# Fitting a nanobody to a helix-turn-helix regulator

The target is a bacterial helix-turn-helix transcriptional regulator, or possibly one domain of it. The binding site spans helices and loops that mix nonpolar side chains, charged groups and exposed backbone.

Target sequence: MKNNLQYIRKESRISQKKFADKIGISRPYLSRIENGKVNPSLEIAHKISLETGKTINEIFFDFAVNHSKL

Starting nanobody sequence: QVQLQESGGGLVQPGGSLRLSCAASGFDFHFYVMNWVRQAPGEGREWVSSIGTTGEITYYADSVKGRFTIARDNVKNTLYLLMDSLKSDDTAVYYCARSNILYLGDISYFTSWGQGTQVTVSS

A model of the two together, with the target as the first chain:
């Protein structure tokens, strides 16, 4: 399922490795989440929300609100 | 253009209180993490506090925990810092800054900065 996580990370100018370390997950797992290949657990989604300061909706569901290039 | 304008600084006695404001324009304020940073004379910039997009997630430097409160009003596009129990060590120029996510103490990632407001705590 498509999400805004890669967009958020790239706009923040942070590497996948540094971002994965920040969240406490592996870089390959982060890559799969960013590319929509896997949906994270609620626990991981919540941790991404806490570590970014953005809501789960902003990260995973609200494309219109977070989508600057459209 | 992104614009951030701080206000509410001034001279205050130790133990006193101040409320800083930062008016934001030129961007969709509610999509960004907001931050306070301070710079004492002759010192580097020190991260003070950060607030998530809805105002529910907040973080503070150890030096200000329990004394400072960060808040935001996404209707008025304004960031606040309520400072209580002020000490001489709090004397600094206070800046608001925008970031895309929480970076906490890593201020090199902050994307936009205000001009600053002076806070002076003197006894």
């Amino acid at each position: 399922m498509k999400n805004n996580l890669q967009y958020i990370r790239k706009e923040s100018r942070i590497s996948q490795k540094k971002f994965a370390d920040k969240i406490g997950i592996s870089r390959p797992y982060l890559s799969r989440i960013e590319n929509g290949k896997v949906n994270p657990s609620l626990e991981i989604a919540h941790k991404i929300s806490l570590e970014t300061g953005k809501t789960i909706n902003e990260i995973f569901f609200d494309f219109a609100v977070n989508h600057s290039k459209l | 253009q992104v614009q951030l304008q701080e206000s509410g600084g001034g001279l205050v006695q130790p133990g006193g209180s101040l409320r800083l404001s930062c008016a934001a324009s030129g961007f969709d304020f509610h999509f960004y993490v907001m931050n306070w940073v301070r710079q004492a004379p002759g010192e580097g910039r020190e991260w003070v506090s950060s607030i998530g997009t809805t105002g529910e997630i907040t973080y503070y430097a150890d030096s200000v925990k329990g004394r400072f409160t960060i808040a935001r009003d996404n209707v008025k596009n304004t960031l606040y810092l309520l400072m209580d129990s002020l000490k001489s060590d709090d004397t600094a120029v206070y800046y608001c800054a925008r970031s895309n996510i929480l970076y906490l103490g890593d201020i090199s990632y902050f994307t936009s900065w205000g001009q600053g407001t002076q806070v002076t705590v003197s006894s």

Residues are numbered sequentially along each chain, without an antibody numbering scheme. All structures and effects on binding here are computed predictions, not measurements. Each mutant is made from and compared with the baseline, the best design so far.

## CDR contacts with the target's loops

Y103F removes a hydroxyl from the nanobody's CDR3, where the tyrosine hydrogen-bonds to the backbone of target S12. Is this mutant going to bind worse?

No, it is predicted to bind better, and it becomes the baseline. F103 rests against target S12 and I14, and binder Y109 also reaches I14, suggesting that nonpolar contact suits this patch.

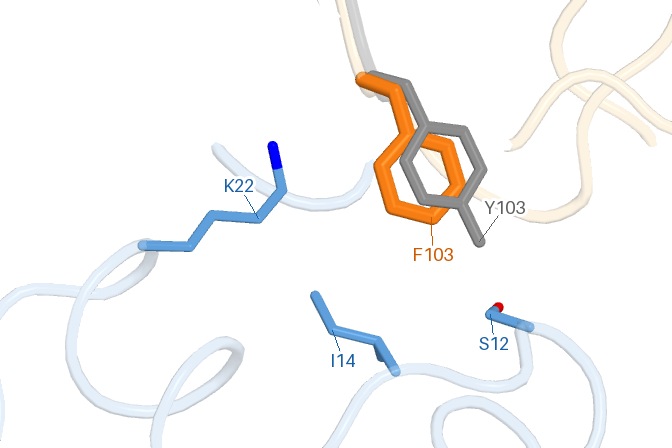
Y103F beside target S12, I14 and K22, with the old side chain gray, the new one orange and target residues blue. These views use one predicted model apiece and draw its polar contacts as dashes; the text goes by what most predictions agree on, which may be fewer bonds.

T53H/N100D changes two loops. Binder T53, in CDR2, hydrogen-bonds to target G53 and E58, while N100, in CDR3, bonds to target I8, S12 and K54. If we swap in this pair, does the binder hold on any differently?

Yes, its predicted hold is far weaker, and it cannot be placed reliably on the target. Added bulk or charge may upset the hydrogen bonds, but neither mutation can be blamed alone.

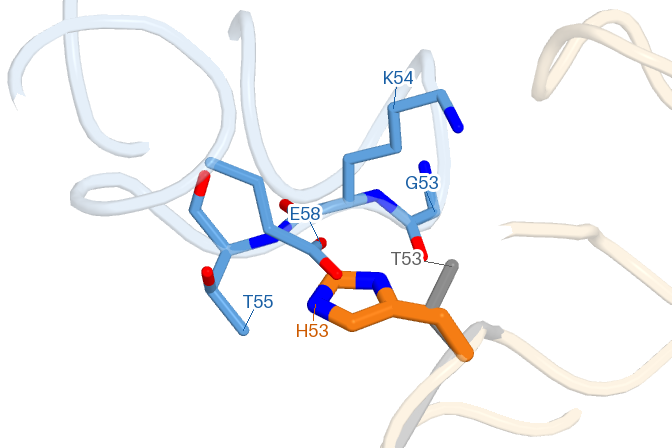
T53H, laid onto the baseline's pose, with target G53, K54, T55 and E58.

F31R, in CDR1, replaces a residue that touches target V65 and hydrogen-bonds through its backbone to target K54. What happens to recognition?

Predicted recognition improves, and F31R joins the baseline. Arginine preserves both contacts and adds a salt bridge to target D62, a plausible source of the gain.

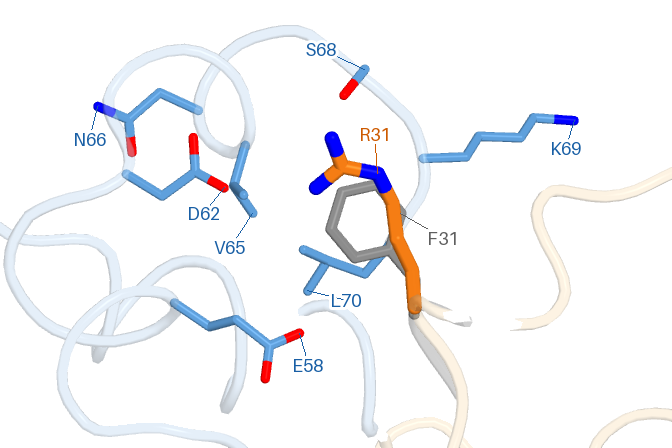
F31R with target residues including E58, D62 and V65.

## Around the target's L50–G53 stretch and F19

V33A trims a CDR1 side chain that lies against target G53. Will it let the binder engage more strongly?

No, the modelled engagement is far weaker. Alanine loses the contact, and binder L102 lets go of target K22 and E51. Because glycine has no side chain, the binder probably has to supply the bulk here.

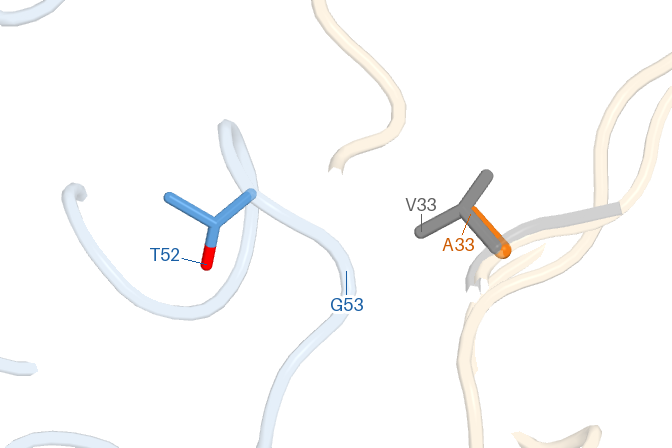
V33A beside target T52 and G53.

I57R puts a positive charge in CDR2, where isoleucine meets target L50. Is the effect on affinity enhancing, neutral or detrimental?

It is predicted to be strongly detrimental, and no dependable bound arrangement emerges. A long, charged side chain is probably a poor partner for that leucine.

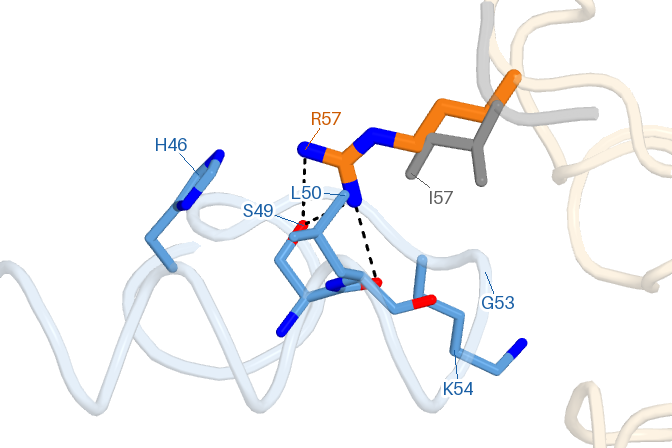
I57R with target H46, S49, L50, G53 and K54.

I101D introduces a carboxylate where CDR3 nestles among target S12, F19 and T52. Is this mutant going to bind worse?

Yes, far worse by prediction, with its position on the target left uncertain. Burying a charge beside F19 would likely cost favorable interactions with water and return little.

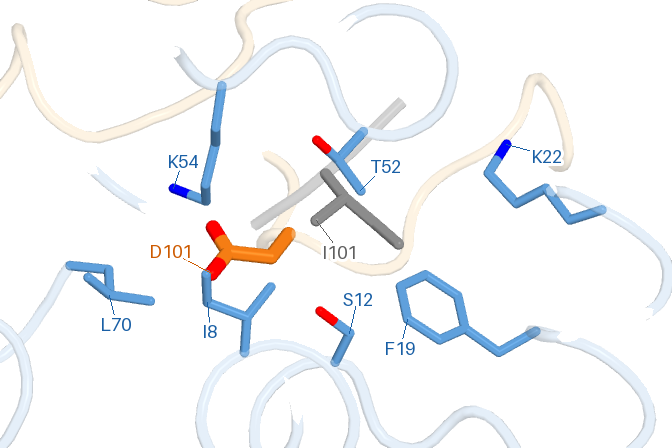
I101D, laid onto the baseline's pose, with target residues including S12, F19 and T52.

F103N exchanges the binder's ring next to target S12 for a small polar amide. Does the binder now hold on any differently?

Yes, it is expected to lose much of its hold. Asparagine only grazes target K22, which fits the idea that this position needs nonpolar surface.

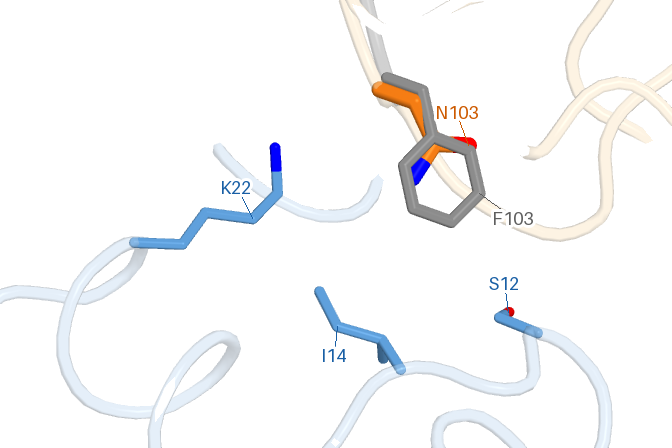
F103N beside target S12, I14 and K22.

Y59P replaces a CDR2 tyrosine that just brushes target L50. How does this affect recognition?

Computed recognition suffers. Proline makes no lasting contact, and CDR3 shifts, with binder I101 leaving target F19 and binder L102 leaving target E51. Since the tyrosine touches so little, proline's constraint on the backbone may be the cause.

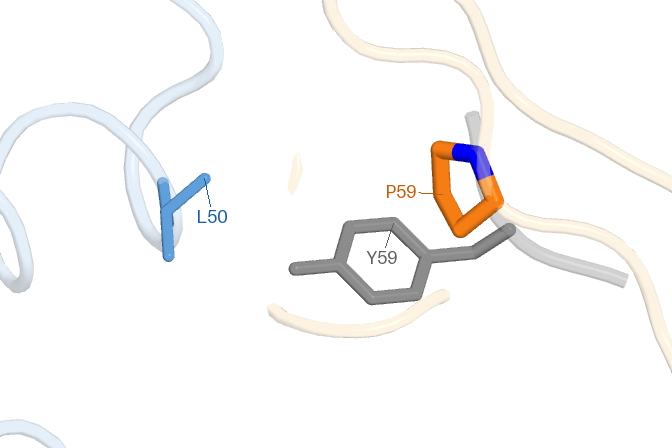
Y59P beside target L50.

I57L keeps the size of the binder side chain facing target L50 but moves its branch point. Will the binder engage more strongly?

No, it is predicted to engage far less strongly. Leucine still meets L50, and although binder L102 loses target G53, the contacts do not explain so large a drop. Isoleucine's branching close to the backbone may matter.

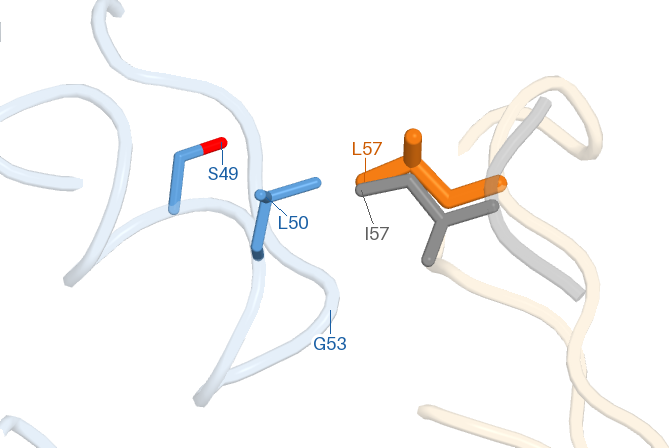
I57L with target S49, L50 and G53.

Y32M/F103L replaces two binder rings: Y32 has no consistent partner, and F103 touches target S12. Would you call the effect on affinity enhancing, neutral or detrimental?

The prediction is neutral, so the baseline stays. L103 skims target I14, binder N100 rearranges its hydrogen bonds, and binder Y109 leans on target K18. Leucine may be nonpolar enough to stand in for phenylalanine, though the second mutation clouds that reading.

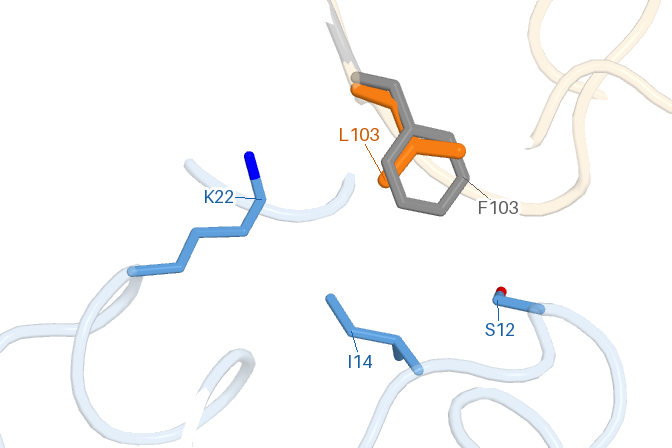
F103L beside target S12, I14 and K22.

I101H brings a polar ring to the binder position that meets target S12, F19 and T52. Is binding going to be worse?

Yes, predicted binding is far worse, and the complex has no trustworthy arrangement. Taken with aspartate, histidine suggests that this spot tolerates polar groups poorly.

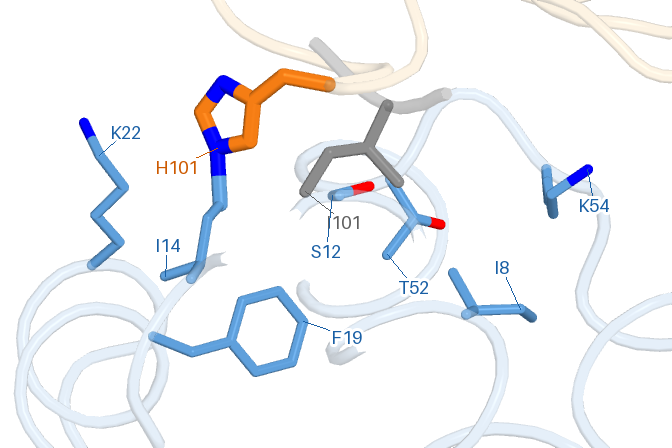
I101H among target residues including S12, F19 and T52.

I57H places the same ring where the binder's isoleucine touches target L50. Does this swap change the hold?

Yes, the modelled hold is far weaker. Histidine reaches target S49 as well as L50, but binder T53 and L102 each lose a hydrogen bond. Accommodating the ring may push these residues out of position.

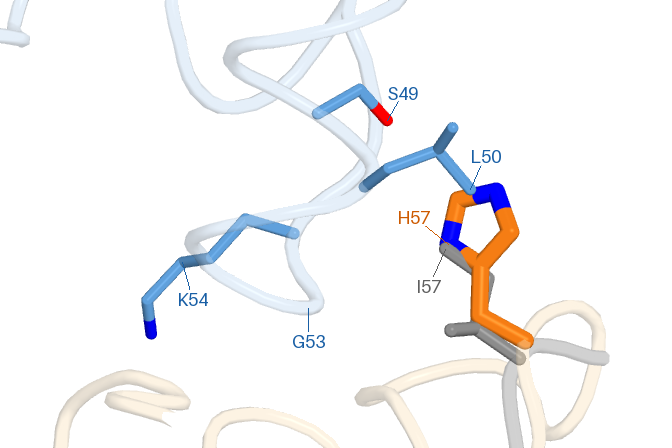
I57H with target S49, L50, G53 and K54.

## The target's E51, its C-terminal tail and the surrounding surface

R98G/L104R removes one CDR3 arginine and introduces another, at positions that make no persistent contact with the target. What does that do to recognition?

Predicted recognition improves, and both mutations enter the baseline. R104 forms a salt bridge with target E51, while G98 lightly meets target L70. The charge pairing, extra room for the target's tail, or both could be responsible.

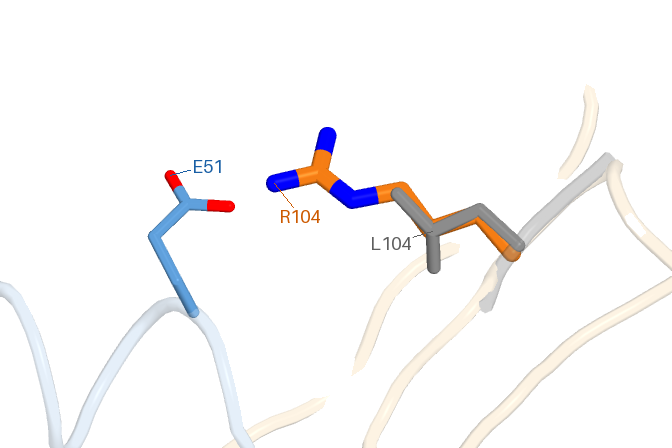
L104R beside target E51.

D28T alters a CDR1 residue that lies against target S68 and shares a backbone-to-backbone hydrogen bond with it. Will the binder engage more strongly?

No, about as strongly in the prediction, and the mutation is set aside. Threonine keeps that bond, adds another to S68 and touches target H67. An interaction made through backbone may depend little on the side chain.

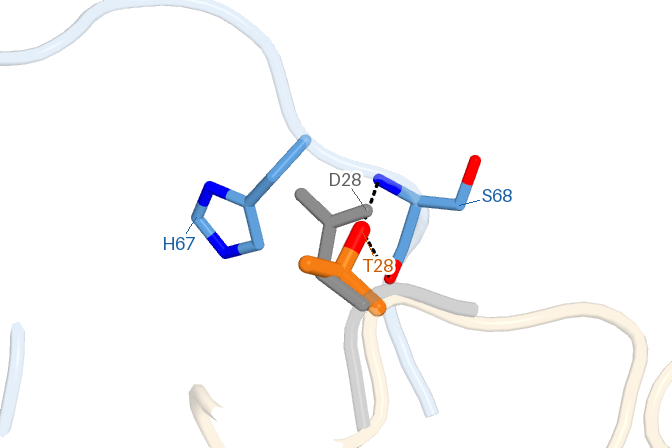
D28T beside target H67 and S68.

L102F enlarges a CDR3 residue that covers target E51, T52 and G53, with backbone hydrogen bonds to target K22 and T52. Is this enhancing, neutral or detrimental?

It enhances predicted affinity and is carried forward. Phenylalanine retains all these contacts, while binder N100 gains a hydrogen bond to target K54 and binder I57 loses touch with target G53. The broad ring may cover this stretch more fully.

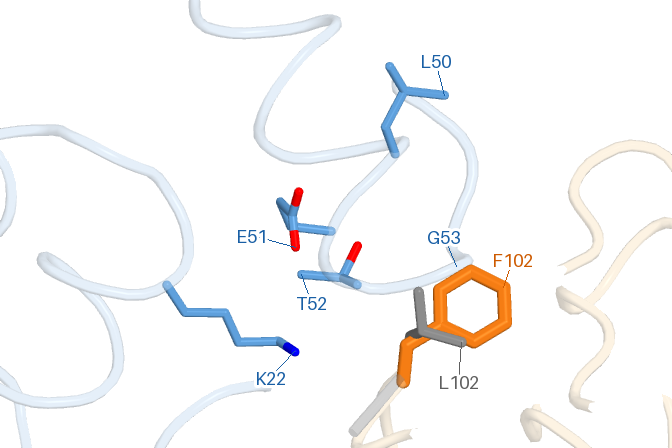
L102F with target K22, L50, E51, T52 and G53.

Y59L/R104K changes the binder tyrosine now hydrogen-bonded to target L50's backbone and the arginine paired with target E51. Is this mutant going to bind worse?

No, it is expected to bind about equally, and the baseline stands. Neither new residue keeps a regular partner, so the hydrogen bond and salt bridge appear dispensable. That cautions against crediting R104 alone for the earlier gain.

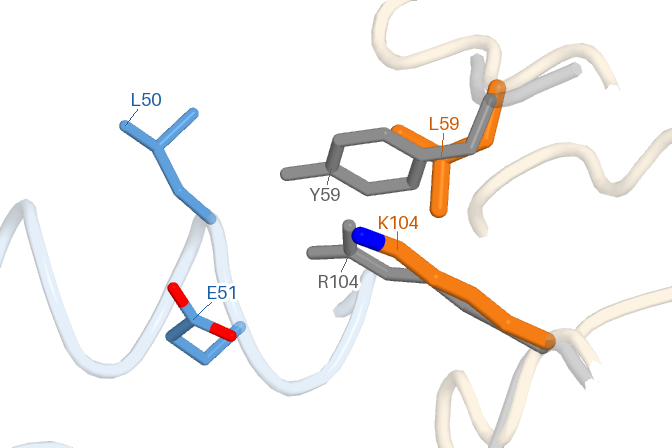
Y59L/R104K with target L50 and E51.

T53N replaces the binder threonine that sits against target K54 and E58 and hydrogen-bonds to target G53 and E58. Does the binder hold on any differently?

Yes, its computed hold falls sharply. Asparagine keeps the backbone pairing with G53 and a bond to E58, but loses the other G53 bond and the close packing. Threonine's compact shape seems to matter along with its polarity.

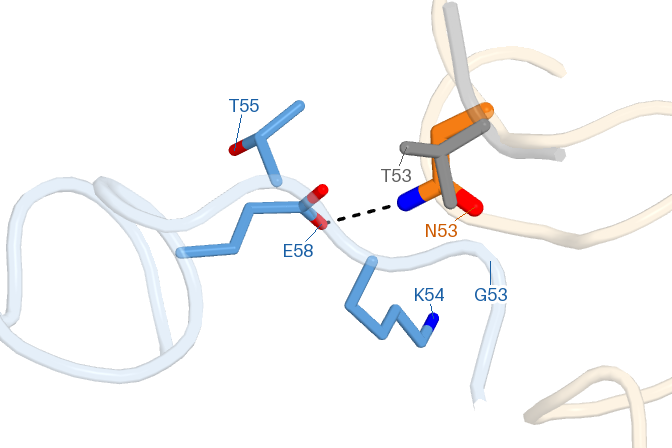
T53N with target G53, K54, T55 and E58.

D28T/I101L changes binder residues at two patches: D28 meets target H67 and S68, while I101 meets target S12, F19, K22 and T52. How does recognition respond?

Predicted recognition suffers. T28 keeps the hydrogen bonds to the tail, and L101 gains target I8 but loses K22. Because D28T alone is neutral on the preceding baseline, leucine's different shape is the likelier cause.

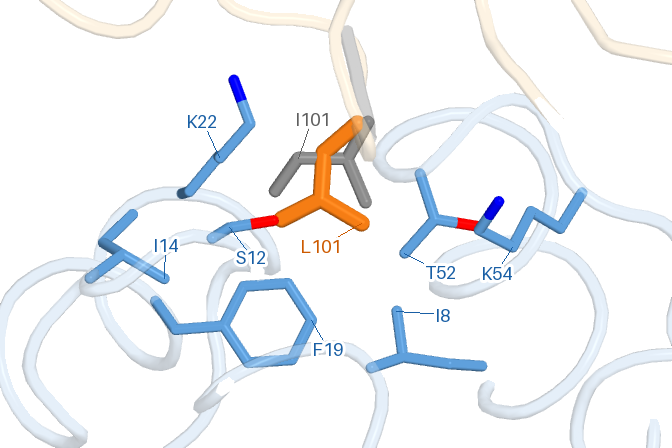
I101L among target residues including I8, S12, F19, K22 and T52.

## The whole interface

The best design of the series carries F31R/R98G/L102F/Y103F/L104R. It is predicted to bind far better than the starting nanobody, and its interface is modelled with confidence.

Final sequence: QVQLQESGGGLVQPGGSLRLSCAASGFDFHRYVMNWVRQAPGEGREWVSSIGTTGEITYYADSVKGRFTIARDNVKNTLYLLMDSLKSDDTAVYYCAGSNIFFRGDISYFTSWGQGTQVTVSS

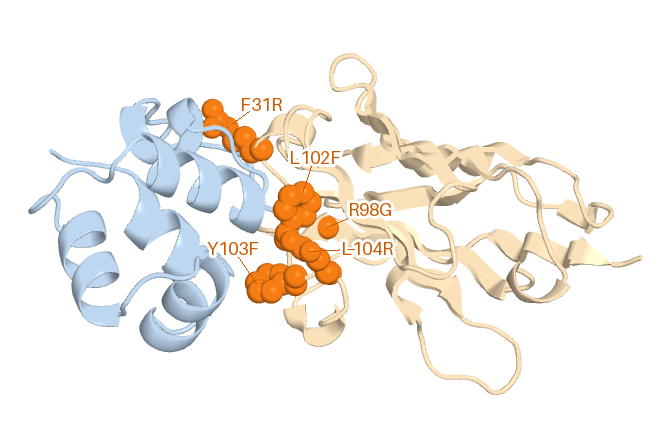
The final complex, with the target pale blue, the binder pale orange and side chains that differ from the start as orange spheres.

What does this target want from a binder? The predictions favor a nonpolar run in CDR3: isoleucine at 101 against target F19, phenylalanine at 102 across target E51–G53, and phenylalanine, or perhaps leucine, at 103 near target I14. Beside them, binder N100 supplies hydrogen bonds. In CDR2 they favor side chains that branch close to the backbone, with threonine at 53 bonding to target G53 and E58 and isoleucine at 57 facing target L50.

In CDR1, arginine is preferred to phenylalanine at 31 and valine to alanine at 33, although neither the salt bridge to target D62 nor the valine's contact persists in the final model. Binder G98 and R104 are favored as a pair, while positions 28 and 59 appear to allow some variation.

The predictions argue against polar or charged replacements at 57 and 101, a small polar residue at 103, and proline at 59. Even conservative exchanges deserve caution: I57L and T53N preserve the general chemistry, yet each sharply weakens predicted binding.